# Antibody Fv substitutions against a DUF861 domain-containing protein

The target is a DUF861 domain-containing protein from Alphaproteobacteria: MTETRLDYERDGTTYVGEWAADVGAWRVHYDEWEFCHVLEGVCELTPDGGAPQRYTAGDSFVIEPGFSGVWRVVEPMRKRFVVRIG

The starting Fv, with VH and VL each numbered sequentially, is: VH: QVQLPESGPRLVKPSETLSLTCSVSGESLSSENLYATWIRQHPGKGLEWIGNIYNSGYINYSPSLKTRLTISIDTSKNQFYLRLNSATAADTAVYYCARTLKRKSEKNNFFDTEDVWGQGTTVTVSS VL: DIVMTQSPLSLPVTPGEPASISCRSSQSLLRRHLPDQLDWYLQKPGQSPQLLIYLASYRASGVPDRFSGSGSGTYFTLKISRVEAEDVGVYYCMQSSRVPPTFGQGTKVEIK

Here is the predicted structure of the unmutated complex.
Amino acid sequence: MTETRLDYERDGTTYVGEWAADVGAWRVHYDEWEFCHVLEGVCELTPDGGAPQRYTAGDSFVIEPGFSGVWRVVEPMRKRFVVRIG
Amino acid sequence: QVQLPESGPRLVKPSETLSLTCSVSGESLSSENLYATWIRQHPGKGLEWIGNIYNSGYINYSPSLKTRLTISIDTSKNQFYLRLNSATAADTAVYYCARTLKRKSEKNNFFDTEDVWGQGTTVTVSS
Amino acid sequence: DIVMTQSPLSLPVTPGEPASISCRSSQSLLRRHLPDQLDWYLQKPGQSPQLLIYLASYRASGVPDRFSGSGSGTYFTLKISRVEAEDVGVYYCMQSSRVPPTFGQGTKVEIK
Repeated sequence: MTETRLDYERDGTTYVGEWAADVGAWRVHYDEWEFCHVLEGVCELTPDGGAPQRYTAGDSFVIEPGFSGVWRVVEPMRKRFVVRIG
Repeated sequence: QVQLPESGPRLVKPSETLSLTCSVSGESLSSENLYATWIRQHPGKGLEWIGNIYNSGYINYSPSLKTRLTISIDTSKNQFYLRLNSATAADTAVYYCARTLKRKSEKNNFFDTEDVWGQGTTVTVSS
Repeated sequence: DIVMTQSPLSLPVTPGEPASISCRSSQSLLRRHLPDQLDWYLQKPGQSPQLLIYLASYRASGVPDRFSGSGSGTYFTLKISRVEAEDVGVYYCMQSSRVPPTFGQGTKVEIK
């Protein structure tokens, strides 16, 4: 269960907004570049073949194009994001 | 009321450049929420997207046409243009220009629609 | 490029009866944090295409409520609850979730 609110868009290539999710886990593959800033909650990102990387409120991180792995929400979370396509 | 008549030569010889003009009336191409799109329809077949141009000047080209394709705009004339070099019979089609209007939904989603299309112009590429 | 496959390609209908057209994409149209960009167009005989449905399920301005759209991801449906004679033409789905936007092959709806 996820929810997105978009605040900004430019040229179909750049999006800024806020995302929220309940506890759960799913596979992701990124063709996009994404900056994330966690506002509340806890998530773990596990790259294929790698170790889990844990993020909590106040943390920022970047997901590079080509990332494949598992996004796990450990505690219901909310983040600000910037997505760039291409 | 927005209108987007397409114009240009209707017969193009192979290897020559296909050039079309979309003349927009009823709205300014400099509007921040509006951009323009070219689409074509092959004889007896469906629709193919060609490319678009945003009001920022950012352009997307169809990958299959990109090496031969130029899209441009002249805001002083309220026109945008399509040029396709090295024409072949496969470029024979009805060419449409369309207004793409950026919108924001009640749920704060941004989305775009091709809500107004020109009447279309037939271009034949033939010896 | 994402291939959009419509079914059926030809749909003879009886006025007053329901009709349904499906559209399947070769890849998911879901985007990172964004809704599916899937639109439906009708091209009536001798006319330019006109927008019917956007974002899979919203009717464009002036489109009768007998038209409805649904679906997400890879499978989408356009339904006409009661077909009228003015509904004849070729229906196209179009995805613009990924560049380049691509159209389905079209479904020709005609009165039998």

Every structure and every gain, loss or tie described here is computed, not measured.

## 1. VL P35A

Q: VL Pro35, in CDR-L1, has no lasting contact with the target. Which word fits the predicted binding of P35A: stronger or weaker?

A: Neither; it is about equal, so the starting design remains the reference, the best design so far. Alanine also makes no lasting contact, although VL Arg31 gains a salt bridge to target Glu32 and rests against target Ile85. The proline ring seems dispensable.

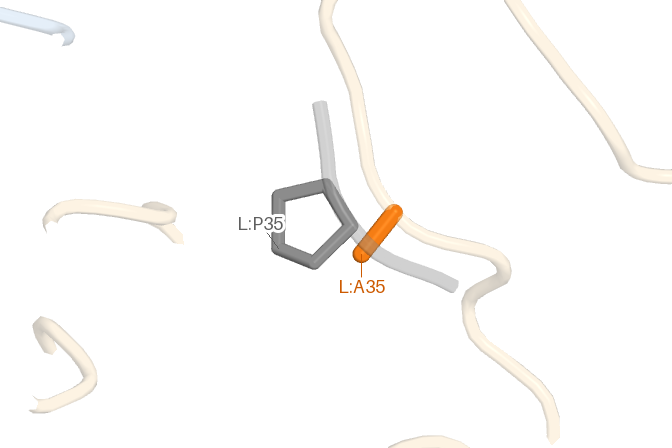
VL P35A, with the old side chain gray and the new one orange; target residues, otherwise blue, are too distant to be drawn. Only one of the repeated predictions is pictured each time, with dashes for its possible hydrogen bonds; some don't hold up in repeat predictions, and the text doesn't count them.

## 2. VH N108D

Q: VH Asn108, in CDR-H3, shares a backbone-to-backbone hydrogen bond with target Leu6. I need a binder at least as good as the reference. Is N108D predicted to clear that bar?

A: Yes, it matches the reference, but a tie is not carried forward. The backbone bond goes, while aspartate lies against target Arg5 and VL Arg32 reaches target Trp71. These contacts may offset the loss.

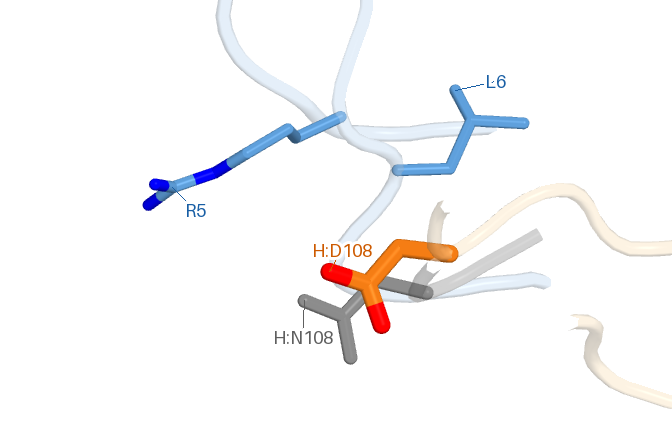
VH N108D with target Arg5 and Leu6.

## 3. VH K104R

Q: VH Lys104, in CDR-H3, only grazes target Leu6. So if I introduce K104R, does predicted binding go down?

A: No, it holds steady. Arginine keeps the positive charge and hydrogen-bonds to the backbone of target Leu6, while VL Arg31 engages target Glu32 and Ile85. The added contacts bring no clear benefit, and the reference stays.

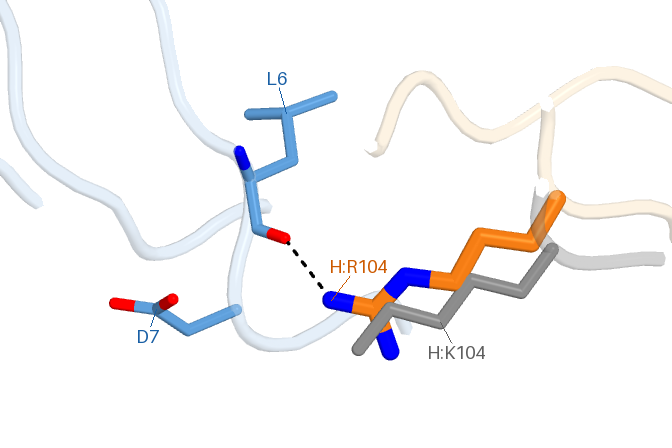
VH K104R with target Leu6 and Asp7.

## 4. VH S56G

Q: VH Ser56, in CDR-H2, hydrogen-bonds to Asp11 in a target loop. Would S56G be expected to bind any differently from the reference?

A: Yes, more weakly, so serine stays. The variant has no reliably modelled pose from which to read contacts. Glycine removes a hydroxyl suited to the aspartate's carboxylate and makes the backbone more flexible; either could be costly.

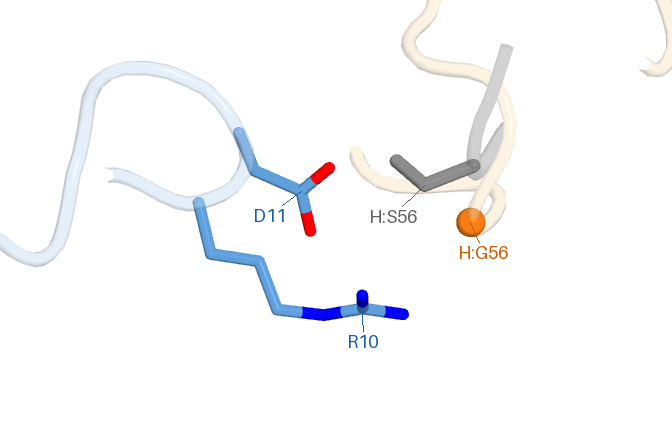
VH S56G with target Arg10 and Asp11.

## 5. VH K107Y

Q: VH Lys107, in CDR-H3, just brushes target Thr4. Is the modelled binding of K107Y stronger or weaker?

A: Neither; it is about the same, and the reference is unchanged. Tyrosine finds no consistent partner, which suggests that neither a charge nor an aromatic ring contributes much at this peripheral position.

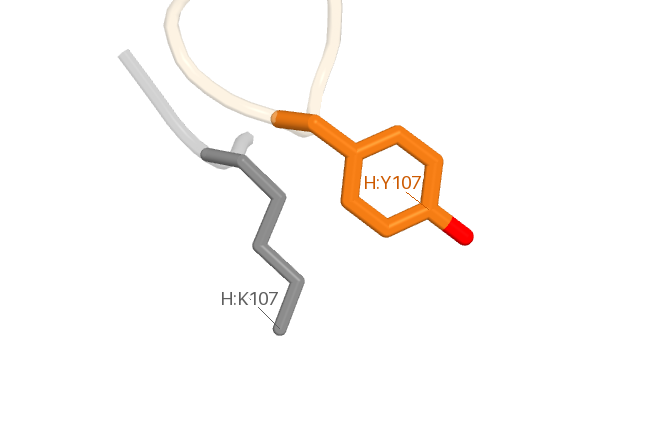
VH K107Y, with no target residue near enough to draw.

## 6. VH N108H

Q: N108H replaces VH Asn108, whose backbone pairs with that of target Leu6. Is this variant predicted to be at least as good as the reference?

A: Yes, it draws level, without replacing it. Histidine only skims target Arg5 and Leu6. As with aspartate, the backbone bond disappears without a clear penalty, so it is probably not essential.

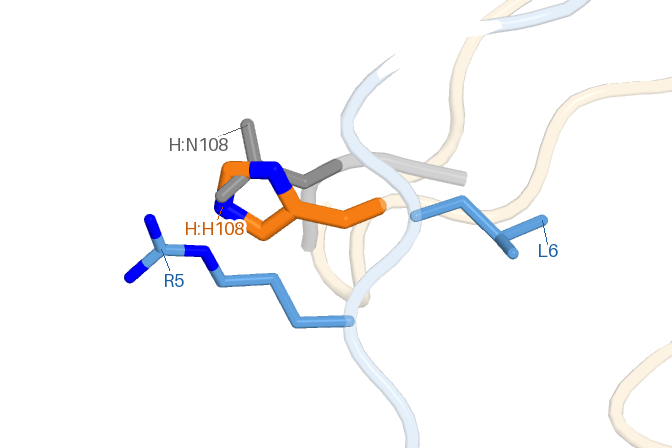
VH N108H with target Arg5 and Leu6.

## 7. VH Y54F

Q: VH Tyr54, in CDR-H2, lies against target Asp11 and hydrogen-bonds to its backbone. If I make Y54F, does computed binding fall?

A: No, it holds, and the reference stays. Phenylalanine lacks the hydroxyl and loses the hydrogen bond, but still rests on target Asp11. That bond appears to add little.

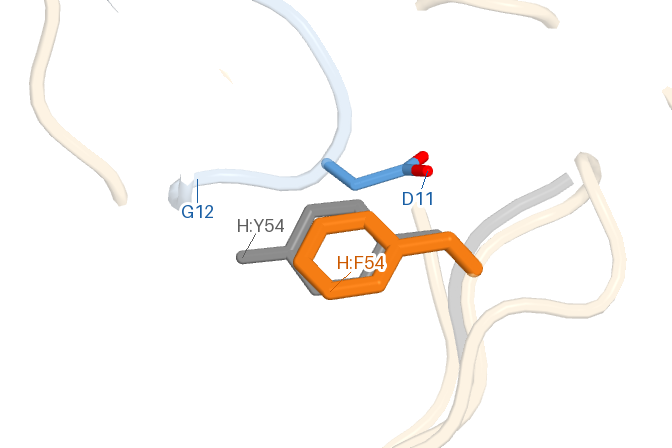
VH Y54F with target Asp11 and Gly12.

## 8. VL R31P

Q: VL Arg31, in CDR-L1, makes only glancing contact with target Tyr15. Would R31P change predicted binding?

A: Yes, it weakens it, and arginine stays. No dependable pose emerges. So slight an original contact hardly explains the drop; proline may instead distort the loop by restricting its backbone and removing an amide hydrogen.

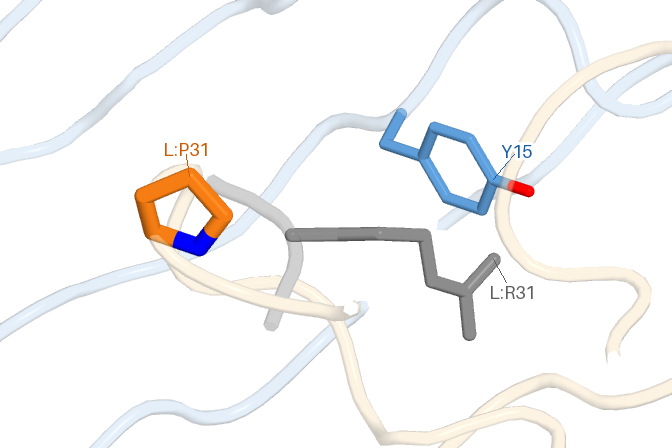
VL R31P laid onto the earlier design's pose, with target Tyr15.

## 9. VH Y54H

Q: Y54H puts a smaller, more polar ring where VH Tyr54 meets target Asp11 and its backbone. Pick the word for its predicted binding: stronger or weaker?

A: Weaker, so tyrosine stays. Histidine keeps no stable contact, VH Ser56 loses its bond to target Asp11, and VH Tyr58 leaves target Thr13. New contacts elsewhere, including a hydrogen bond from VH Tyr35 to target Asp11, apparently cannot make up for the loosened CDR-H2.

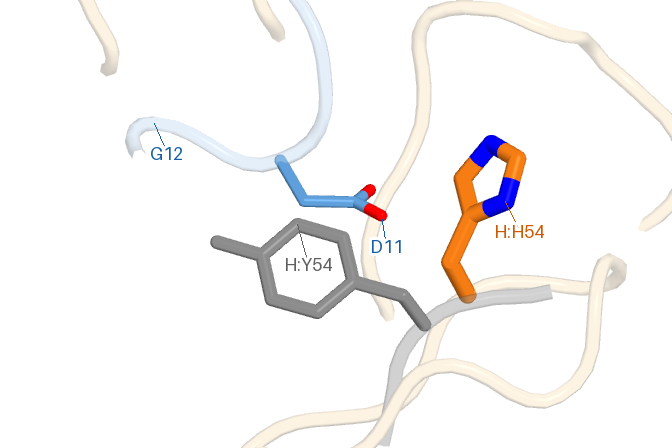
VH Y54H with target Asp11 and Gly12.

## 10. VL H33T

Q: VL His33, in CDR-L1, sits against target Trp19 and Phe81 and hydrogen-bonds to target Glu34 and Lys79. Is H33T expected at least to match the reference?

A: Yes, and it surpasses it, becoming the new reference. Threonine keeps the bonds to target Glu34 and Lys79, nestles against those residues and target Phe81 and Val83, and bonds through its backbone to target Thr4. Its compact hydroxyl and methyl groups may suit this partly charged, partly hydrophobic patch.

The pose also shifts, so the gain may not be purely local. VH Asn109 meets target Arg5, VL Arg32 exchanges target Tyr30 for Trp19 and Trp26, and VH Phe110 leaves target Asp7 and Tyr8.

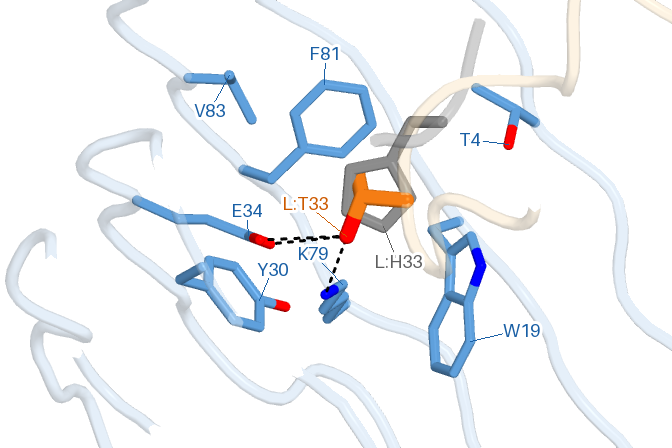
VL H33T with target Thr4, Trp19, Tyr30, Glu34, Lys79, Phe81 and Val83.

## 11. VL R32P

Q: VL Arg32, in CDR-L1, now lies along target Trp26 and Val28, with its backbone hydrogen-bonded to target Trp19. So if I introduce R32P, does predicted binding go down?

A: No, it goes up, and R32P joins H33T in the reference. Proline fits against target Val28 and Tyr30. VH Asn108 regains its backbone bond with target Leu6 and VH Phe110 returns to target Tyr8, while VH Asn109 leaves target Arg5. The nonpolar ring probably suits this surface and may steady a useful loop shape.

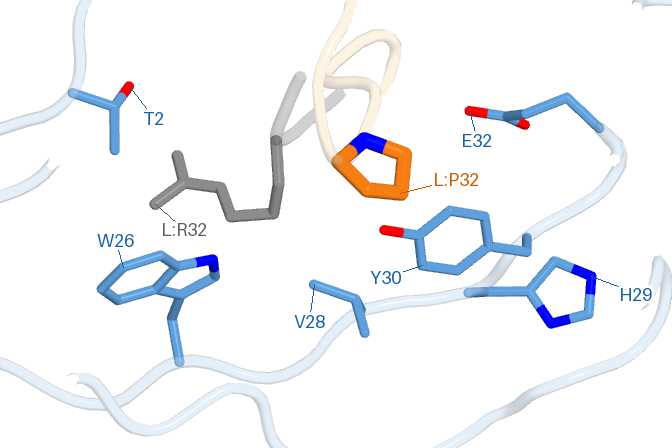
VL R32P with target residues including Trp26, Val28 and Tyr30.

## 12. VL L34P

Q: VL Leu34, in CDR-L1, rests against target Tyr15 and Val83. Would L34P be predicted to bind any differently from the reference?

A: Yes, far more weakly, and it is discarded. The variant cannot be placed on the target with confidence. Proline likely sacrifices leucine's hydrophobic reach and may bend the backbone beside VL Thr33 out of position.

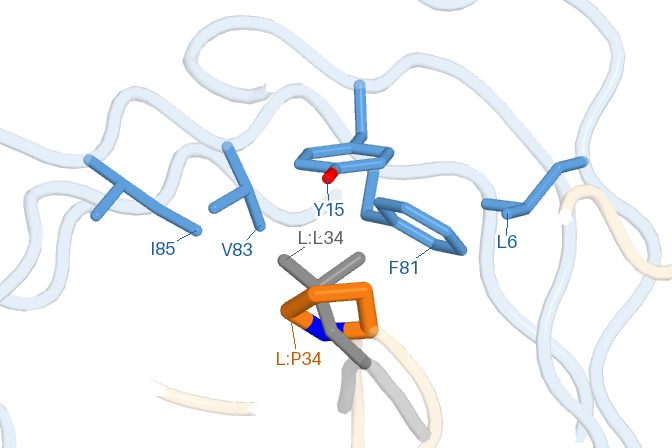
VL L34P with target Leu6, Tyr15, Phe81, Val83 and Ile85.

## 13. VL L34V

Q: L34V shortens the same VL leucine, which contacts target Tyr15 and Val83. Stronger or weaker: which describes its computed binding?

A: Neither; it is about equal, and leucine stays. Valine keeps those partners, and VH Asn109 gains a hydrogen bond to the backbone of target Leu6. A smaller hydrophobic residue seems sufficient, provided it lacks proline's backbone constraints.

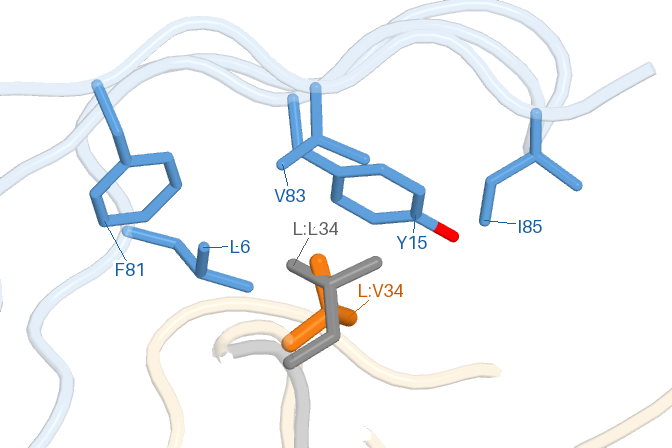
VL L34V with target Leu6, Tyr15, Phe81, Val83 and Ile85.

## 14. VH Y54S

Q: VH Tyr54 now leans on target Asp11 and hydrogen-bonds to the backbone of target Asp11 and Gly12. I need something no worse than the reference. Does Y54S clear that bar in the predictions?

A: Yes, it ties, leaving the reference in place. Serine hydrogen-bonds to target Asp11, and VL Leu34 gains contact with target Ile85. An aromatic ring is apparently not required at VH position 54.

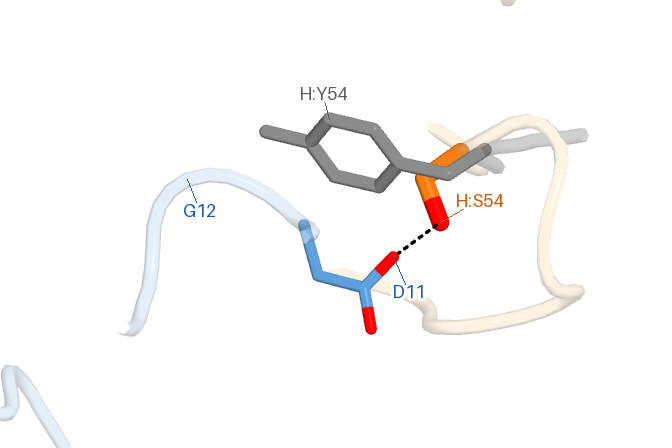
VH Y54S with target Asp11 and Gly12.

## 15. VH D115T

Q: VH Asp115, in CDR-H3, has no persistent contact with the target. If I introduce D115T, does predicted binding drop?

A: No, it rises greatly, and D115T enters the reference. Threonine has no persistent contact either, but the interface rearranges. VH Lys104 forms a salt bridge with target Asp7, VH Asn109 hydrogen-bonds to target Glu3, and VH Asn33 bonds to the backbone of target Glu9. Meanwhile, VH Asn108 loses its bond with target Leu6, and VH Phe110 leaves target Tyr8 and Glu9.

The effect is presumably indirect. Removing a negative charge may reshape CDR-H3 or ease its approach to this acidic strand.

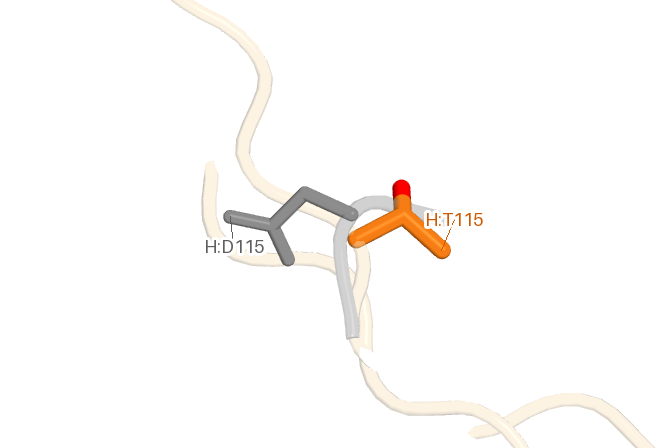
VH D115T, with the old binder laid onto the new pose and no target residue near enough to draw.

## 16. VH Y54N

Q: VH Tyr54 still rests on target Asp11 and bonds to its backbone. Would Y54N leave the Fv binding any differently in the predictions?

A: Yes, more weakly, so tyrosine stays. Asparagine touches and hydrogen-bonds to target Asp11, while VH Tyr35 and Lys102 settle against target Asp11 and Glu9, respectively. However, VH Ser56 switches from target Asp11 to Arg10, and VH Tyr58 leaves target Thr13. Histidine caused the same losses, whereas phenylalanine and serine did not, so preserving these neighbouring contacts may be what matters.

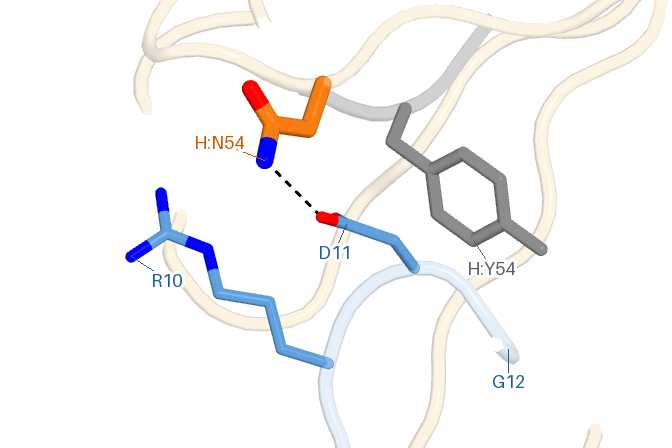
VH Y54N with target Arg10, Asp11 and Gly12.

## What this target wants from a binder

The best design carries VL H33T, VL R32P and VH D115T. It has a confidently modelled interface and is predicted to bind far better than the start.

Its sequence is: VH: QVQLPESGPRLVKPSETLSLTCSVSGESLSSENLYATWIRQHPGKGLEWIGNIYNSGYINYSPSLKTRLTISIDTSKNQFYLRLNSATAADTAVYYCARTLKRKSEKNNFFDTETVWGQGTTVTVSS VL: DIVMTQSPLSLPVTPGEPASISCRSSQSLLRPTLPDQLDWYLQKPGQSPQLLIYLASYRASGVPDRFSGSGSGTYFTLKISRVEAEDVGVYYCMQSSRVPPTFGQGTKVEIK

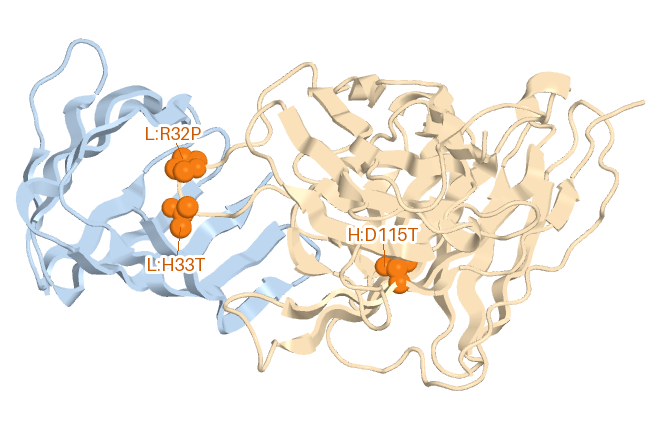
The final complex, with the target pale blue, the binder pale orange and side chains that differ from the start as orange spheres.

In CDR-L1, the predictions favor compact residues against the target's strands: proline at VL 32 beside target Val28 and Tyr30, and threonine at VL 33 bonding to target Glu34 and Lys79. VL 34 suits leucine or valine against target Tyr15 and Val83. VL Arg31 ends up in salt bridges with target Asp31 and Glu32. Proline's benefit is specific to its position, and it is disfavored at VL 31 and especially VL 34.

In CDR-H2, they favor keeping the hydroxyl of VH Ser56 on target Asp11 and the ring of VH Tyr58 against target Asp11 and Thr13. VH 54 accepts tyrosine, phenylalanine or serine in the designs where each was tried. Histidine or asparagine there, and glycine at VH 56, are disfavored.

In CDR-H3, the favored design meets target Glu9 and Asp7 with the positive charges of VH Lys102 and Lys104, pairs the backbone of VH Asn109 with target Leu6, and lays VH Phe110 and Phe111 along that strand. The substitutions tried at VH 104, 107 and 108 make little difference. The predictions strongly favor threonine over aspartate at VH 115, even though neither is in lasting contact with the target.